# Fitting a minibinder along a helix of a PspA/IM30 family protein

The surface covered by this binder was a long helical face of a bacterial PspA/IM30 family protein. It was acidic toward one end and basic toward the other, with valine, leucine and threonine side chains along the middle. A 65-residue minibinder laid both of its helices against that face. Every structure and outcome here is a computed prediction, and none comes from a laboratory binding test.

Target sequence: MSKLWDDLKQNMKEWSSAAVEKAEEVSKVAVAKTEELTKISKIKLEIHQLQRDRRKQQEALGKLVYGQAKDNNMVNFTGNTEFYSHVEEIESISSVISEKEKEIEKIKDEYNIQESEVSANMEEAQVKDELSEAGEIKDSPESE

Starting binder: QHSHNLSEEEKELIRFLKMILSILKTILPILEKLQKKAPSPKIGKLIRTIKRRIRFVEKILAEYQ

The two are predicted to dock like this:
């Protein structure tokens, strides 16, 4: 392949212009796919951090409940501001996690739109029967 | 900035980001060669975009050192 690539570089005609356009389109798809995956990975890392923060709050709540039950025989937490502060923080963190999960889905949707536009352009440029050869990972047509 | 014991999923995500970085660093010189031989404004934009994405991925990875 590399030797054939060198031979292609010797041709400086309409081939050169068509090859540049093709390389541009293929590179655009690769760049967009890596961009989508990078954004999703960053958000997943953020969700893992938030899950750790939530675990810390749940642990603090568990320690509070254990201490109150052991020392005070507590039957409810009416008026316990520390208890409800932990509850509110857990709810807040859970809400942010939910928002980030929705953001991942929005990113996936944006990528599907861009991929559809590129695929339509490539189908117009290609012969009609390449379906059987495109049975690889890249031919992944699911919308989740 | 993130002081942490990384979960196995987080370690896998970091390895995946390193693979993305490798892909971008492989594509960049190919496009730079094409730009020299057949200059194109659109190839120039892709080169700048890839350079920006490389810096972005490197910044993410630096937070998880």

In the starting model, the binder's first helix ran from the target's His48 toward Ser27, and its second helix returned from the target's Glu24 to Leu45. Each trial made one or more replacements in the current lead, initially the starting binder, and was compared with it.

## The His48 end of the interface

Trial 1 changed the binder's Ser7 to Tyr, and the variant came out behind in the prediction. The serine, in the loop before the first helix, had grazed the target's His48. Tyrosine found no lasting contact and the binder shifted, suggesting that this edge offered a large ring nothing to rest on.

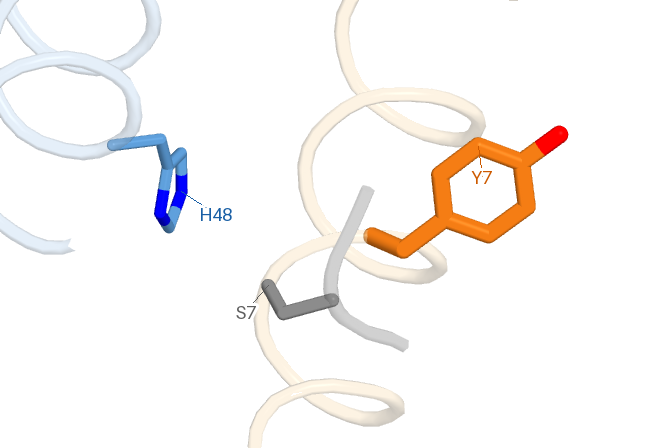
Ser7 to Tyr near the target's His48, with the old side chain gray, the new one orange and target residues blue. Only one of the repeated predictions is pictured each time, with dashes for its possible hydrogen bonds; the text goes by what most predictions agree on, which may be fewer bonds.

Trial 2 combined Glu9 to Leu with Tyr64 to Leu and fell far behind. Glu9 had rested against the target's His48 and hydrogen-bonded to it, which a leucine side chain cannot do. Tyr64, ending the second helix, had covered the target's Leu45. The variant had no reliable predicted placement, and either replacement could have been responsible.

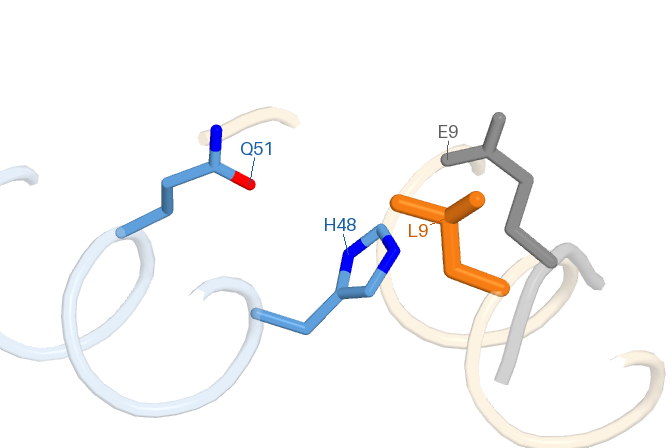
Glu9 to Leu, overlaid on the earlier pose, with the target's His48 and Gln51.

In trial 3, His4 to Gln and Ile60 to Gln also landed far behind. His4 had only brushed the target's Arg52, while Ile60 had lain against the target's Lys42. A lysine's long carbon stem can suit a nonpolar neighbor, so polar glutamine may have fitted poorly, but the modelled complex was too uncertain to tell.

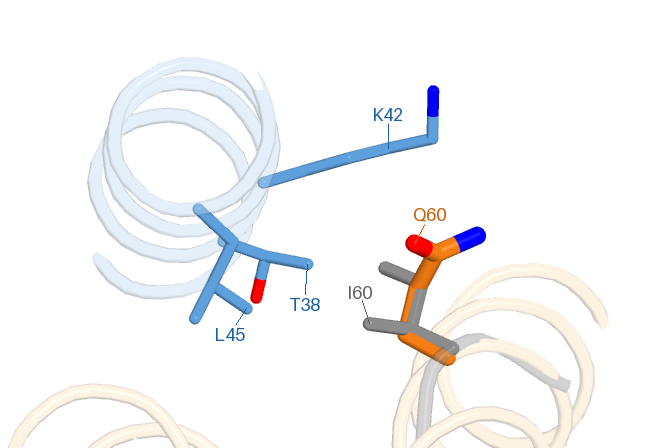
Ile60 to Gln, overlaid on the earlier pose, with the target's Thr38, Lys42 and Leu45.

Glu10 to Asp and Ala38 to Thr put trial 4 well behind the current lead. Glu10 had reached across the target's Leu45 and His48 to form a salt bridge with Arg52. Aspartate keeps the charge but is a carbon shorter, perhaps too short here. Ala38, in the loop between the binder's helices, had skimmed the target's Ser16 and Val20. No trustworthy pose emerged to show what either new residue did.

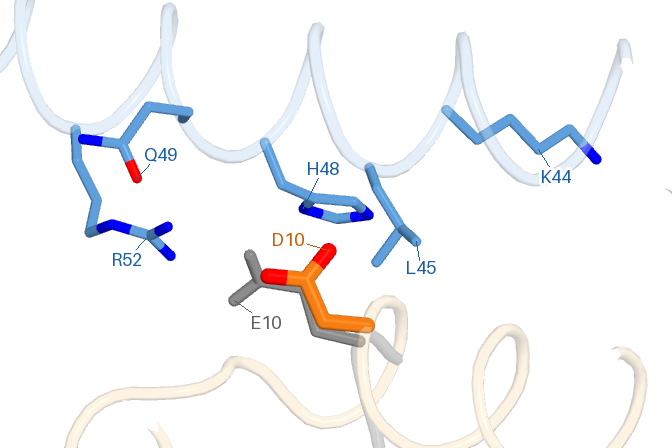
Glu10 to Asp, overlaid on the earlier pose, with the target's Leu45, His48 and Arg52.

Trial 5, Glu9 to Ile with Ala38 to Glu, trailed by a wide margin, again without a dependable pose. Isoleucine could not supply the hydrogen bond to the target's His48, and glutamate put a charge near the target's Val20. Both variants with a nonpolar residue at binder position 9 had fared badly, though each carried another replacement.

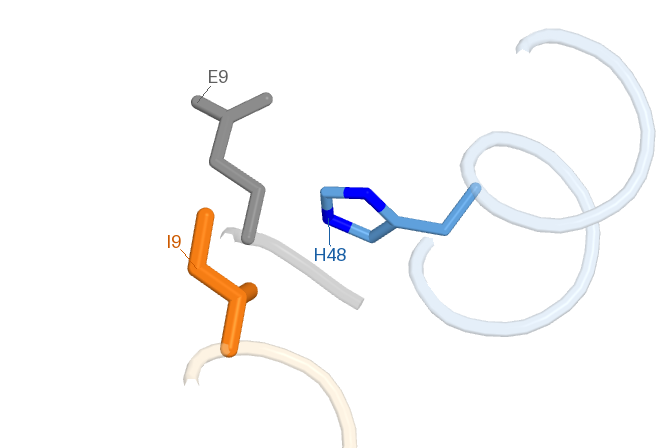
Glu9 to Ile beside the target's His48.

## Along the binder's second helix

Trial 6 replaced the binder's Lys42 with Arg and came out ahead in the prediction, becoming the current lead. Lysine had simply leaned on the target's Glu24, whereas arginine also formed a salt bridge, probably helped by its longer reach and broad charged tip. The pose shifted too, bringing the binder's Ile27 against the target's Trp5, and Ile30 against Leu8 and Met12.

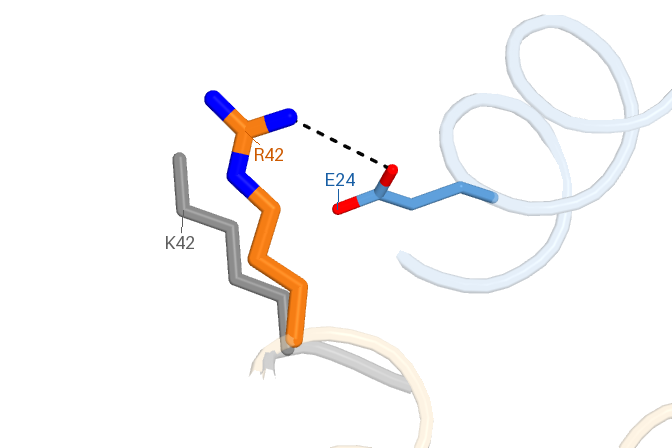
Lys42 to Arg at the target's Glu24, with the old binder overlaid on the new pose.

With Tyr64 to Arg, trial 7 dropped far behind. The aromatic ring had covered the target's Leu45, and arginine held no steady contact in its place. The binder's Leu31 picked up the target's Ala23, but the contacts with Trp5, Leu8 and Met12 disappeared. A charged side chain was apparently a poor cover for that leucine.

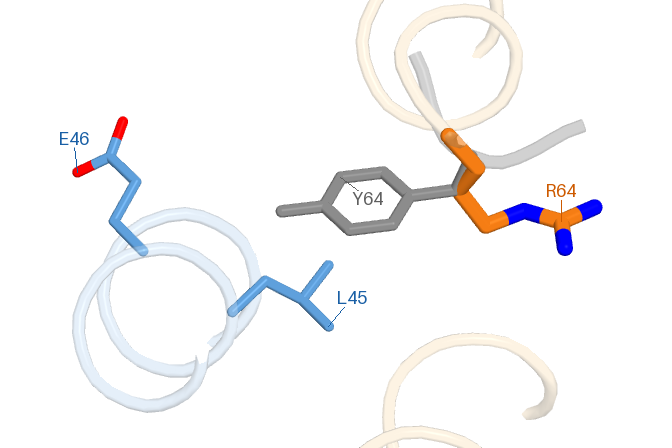
Tyr64 to Arg near the target's Leu45 and Glu46.

Trial 8 paired His2 to Tyr with Arg53 to Tyr and finished a long way behind. The binder's position 2 lost a faint contact with the target's Gln49. Tyr53 lay against the target's Val31 and Glu35 and hydrogen-bonded to the latter, but arginine's salt bridge was gone, as was the binder's Ile30 contact with Leu8 and Met12. The lost charge pair is a plausible cause, though it was not tested alone.

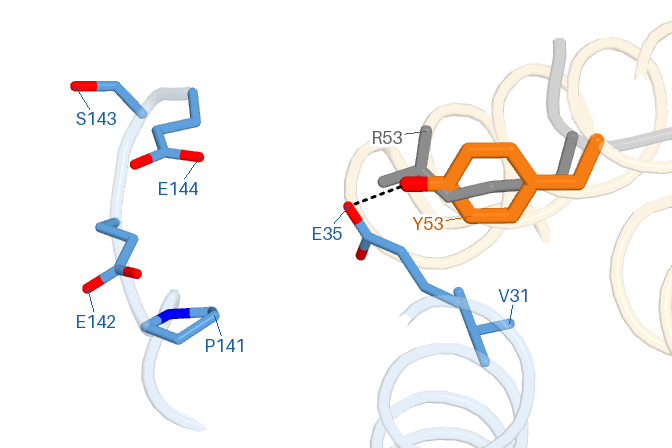
Arg53 to Tyr with the target's Val31, Glu35 and residues Pro141 to Glu144.

## The middle of the target helix

Leu24 to His left trial 9 far behind. This leucine in the binder's first helix had made only slight contact with the target's Thr34, too little to explain why the variant could not be placed with confidence. A polar ring may have disturbed a nonpolar stretch of the interface or the packing between the binder's own helices.

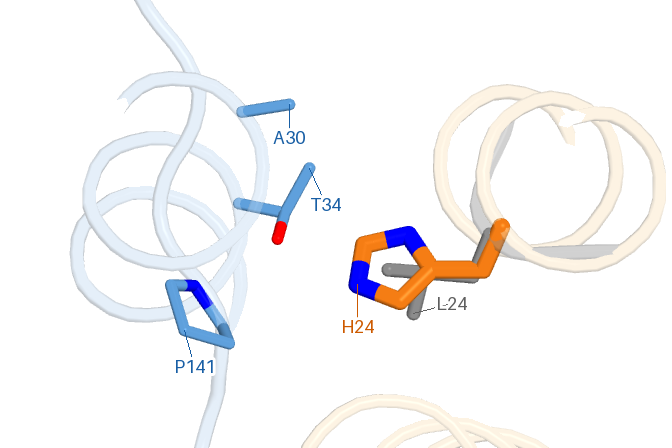
Leu24 to His, overlaid on the earlier pose, with the target's Ala30, Thr34 and Pro141.

Trial 10 made Leu13 to Ile and Val57 to Arg, and the prediction put it far behind. Ile13 kept leucine's contacts with the target's Ser41, Lys44 and Leu45. Arg57 stayed against the target's Thr38, as valine had, and added hydrogen bonds to it and to the backbone of Thr34. Meanwhile, the binder's Ile30 let go of Leu8 and Met12. Extra hydrogen bonds did not ensure a better design.

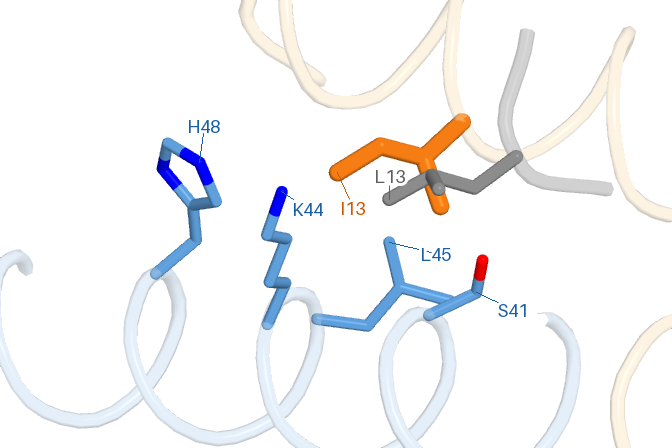
Leu13 to Ile among the target's Ser41, Lys44, Leu45 and His48.

Trial 11 tried Leu13 to Ile with Phe56 to Met and moved ahead, so both were carried forward. Ile13 again kept the same partners. Met56 held the target's Thr38 but gave up phenylalanine's contact with the target's Lys42, and the shifted binder lost its contacts with Trp5, Leu8 and Met12. These losses do not explain the gain. The result did suggest that bulky, charged Arg57 had been the problem in trial 10.

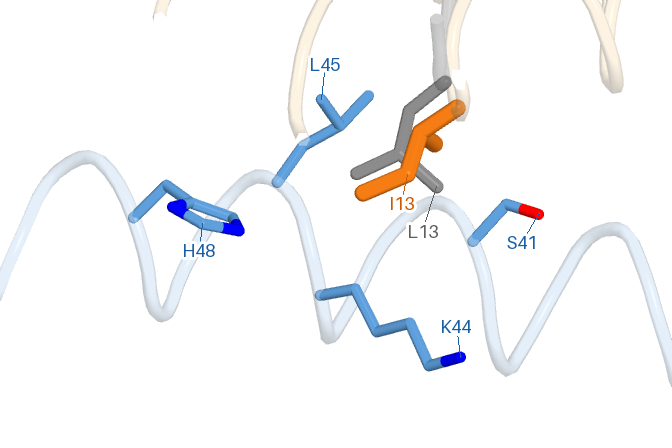
Leu13 to Ile with the target's Ser41, Lys44, Leu45 and His48.

## From Trp15 to the central threonines

Trial 12 brought together Gln35 to Tyr, Lys37 to Ile and Ile50 to Thr, and came out ahead as the new current lead. The binder's position 35 had no stable target contact before or after. Lys37 had none either, but Ile37, ending the first helix, settled against the target's Met12 and Trp15. Thr50 only grazed the target's Val31, where isoleucine had packed.

Elsewhere, the binder's Ile27 gained the target's Val31 and Leu34 gained Ala23, while Leu46 left Glu24. The nonpolar match at Ile37 is an appealing explanation, but the three replacements share the credit.

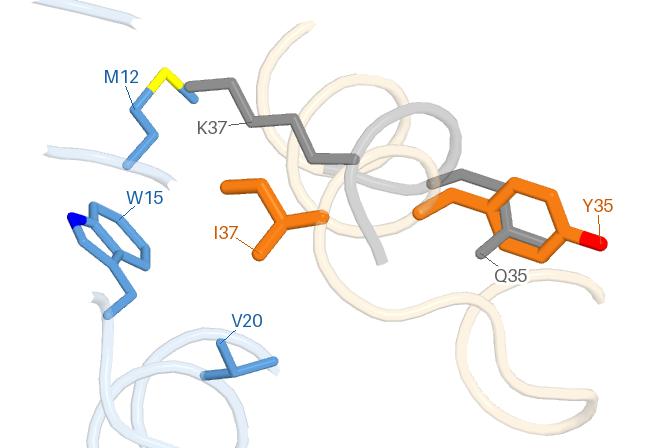
Lys37 to Ile and Gln35 to Tyr near the target's Met12, Trp15 and Val20.

Ile37 to Asp with Val57 to His sent trial 13 far behind. Aspartate abandoned the target's Met12 and Trp15, as might be expected of a charge facing greasy side chains, and the binder's Leu34 lost Ala23. His57 stayed on the target's Thr38 and added a hydrogen bond. As in trial 10, a larger polar residue at 57 accompanied a steep fall, though its share is unknown.

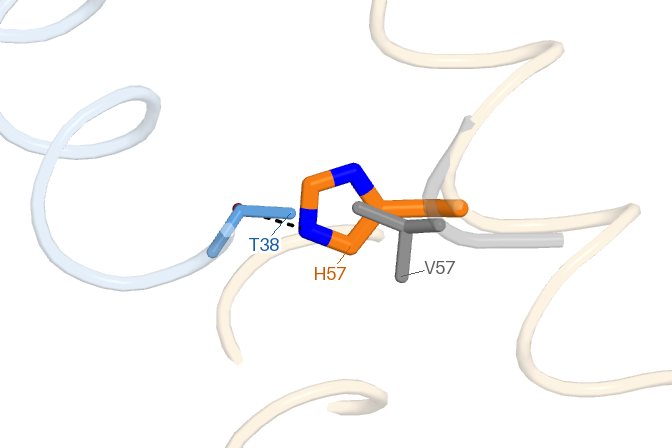
Val57 to His at the target's Thr38.

Trial 14, Ile20 to Leu and Arg42 to Trp, came out behind. The binder's Ile20 had spanned the target's Thr34 and Leu37, but the differently branched leucine reached only Leu37. Trp42 still lay on the target's Glu24 but could not form the salt bridge. Either loss could have mattered, and the second agreed with trial 6.

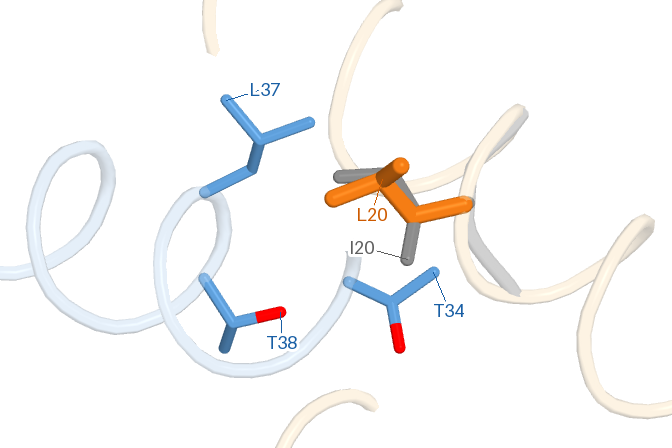
Ile20 to Leu with the target's Thr34, Leu37 and Thr38, the old binder overlaid on the new pose.

## The rim and neighboring contacts

Gly44 to Ala left trial 15 about level, and the current lead stayed in place. Neither residue at this second-helix position kept in touch with the target. Alanine generally suits helices better than glycine, and the binder's His2 gained a hydrogen bond to the target's Gln49, but no clear advantage followed.

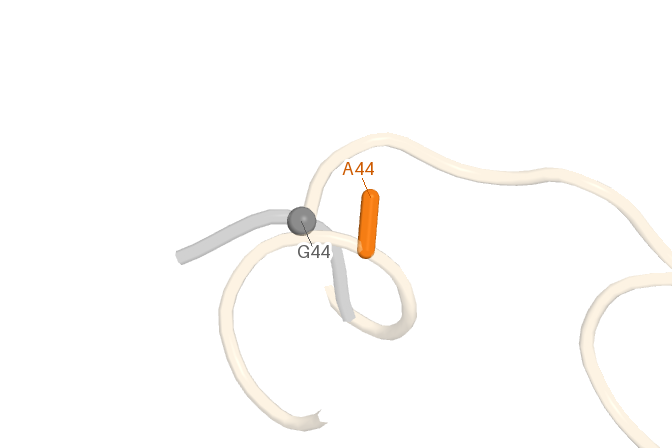
Gly44 to Ala, with no target residue close enough to draw.

In trial 16, Leu31 to Phe and Ile60 to Met fell far behind. Both positions kept their partners, the target's Ser27 and Lys42 respectively. However, the binder's Ile27 lost the target's Val31, and Leu34 lost Trp15 and Ala23. The larger ring at 31 may have pushed its neighbors away, although Met60 cannot be ruled out.

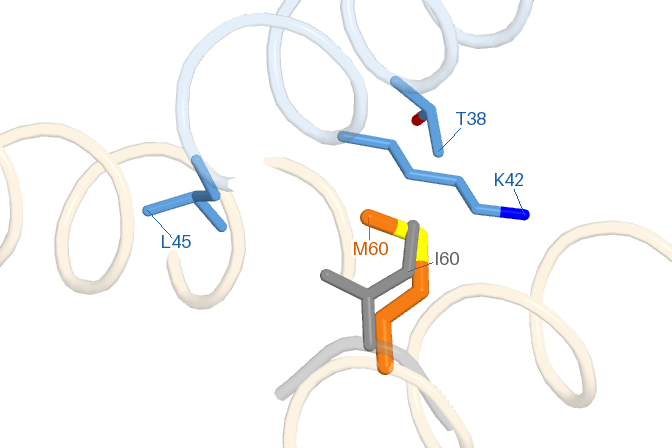
Ile60 to Met with the target's Thr38, Lys42 and Leu45.

Trial 17 changed Ala38 to Lys and Pro41 to Lys and roughly tied with the current lead, so neither was kept. Lys38 preserved alanine's contact with the target's Val20 and added a salt bridge to Glu21, while the binder's position 41 stayed clear of the target. A charge pair at the rim may gain little because water competes for both partners.

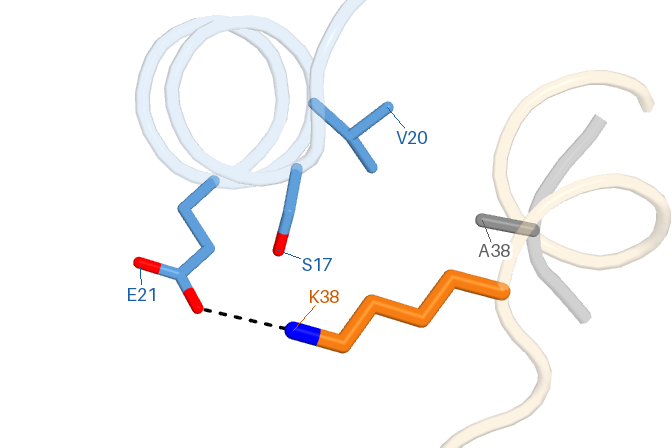
Ala38 to Lys near the target's Ser17, Val20 and Glu21.

The prediction for trial 18, Pro39 to Gly, was essentially unchanged, and proline stayed. Neither residue in this binder loop engaged the target. The binder's Ile37 slipped off the target's Met12 without evident cost, suggesting that this contact was dispensable.

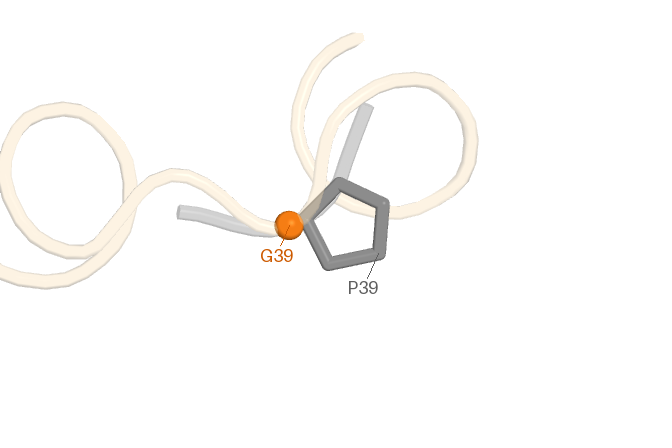
Pro39 to Gly, with no target residue near enough to show.

Trial 19, Glu8 to Pro, also came out about even and was not adopted. The position had no steady target contact and sat at the start of the binder's first helix, where proline is often tolerated. The binder's His2 gained packing and a hydrogen bond with the target's Gln49, while Ile37 again lost Met12.

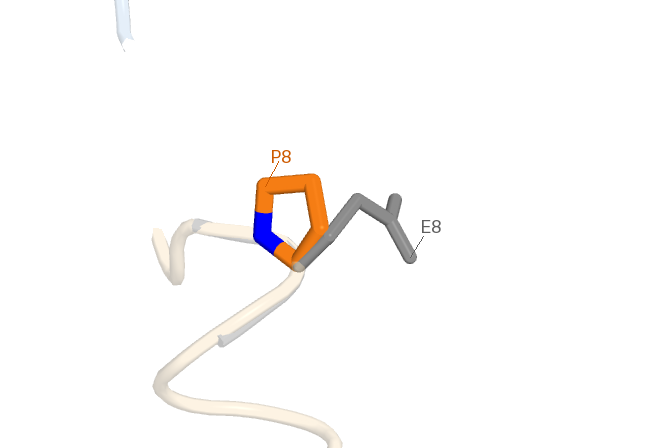
Glu8 to Pro, with the old binder overlaid on the new pose and no target residue in range.

## The whole interface

The best design was the one from trial 12, which came out far ahead of the start with a confidently predicted interface. It carried Leu13 to Ile, Gln35 to Tyr, Lys37 to Ile, Lys42 to Arg, Ile50 to Thr and Phe56 to Met.

Final binder: QHSHNLSEEEKEIIRFLKMILSILKTILPILEKLYKIAPSPRIGKLIRTTKRRIRMVEKILAEYQ

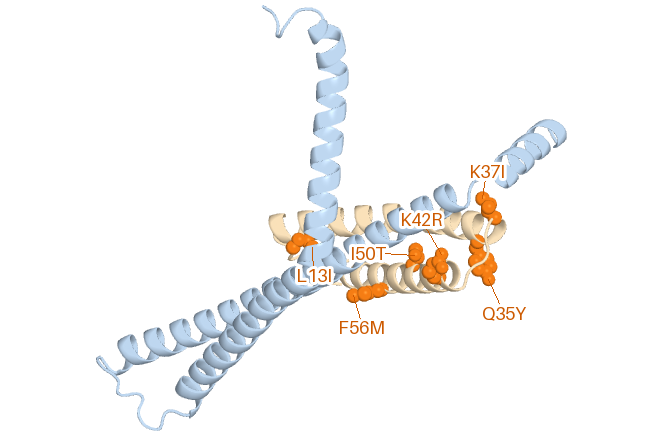
The final complex, with the target pale blue, the binder pale orange and side chains that differ from the start as orange spheres.

The predictions favored a nonpolar stripe supported by matching charges. On the binder, that meant arginine at 42 for the target's Glu24, the only gain traced to a single replacement. Trials with paired replacements also pointed toward keeping Arg53 for the target's Glu35, Glu9 for His48 and full-length Glu10 for Arg52.

The stripe used aliphatic side chains at binder positions 13, 17, 20, 24, 27 and 31, along the target from Leu45 to Ser27. The binder's Leu34 and Ile37 extended it to the target's Trp15. On the binder's second helix, Met56 and compact Val57 met the target's Thr38, Ile60 met Lys42 and aromatic Tyr64 covered Leu45.

The predictions argued against histidine at binder position 24, arginine at 64 and tyrosine at 7. Less directly, they discouraged large polar residues at 57, aspartate at 37 and extra bulk at 31. The replacements tried at 8, 39, 41 and 44 made little difference. Overall, the predictions favored preserving the close nonpolar fit and its flanking salt bridges over crowding the middle with new hydrogen bonds.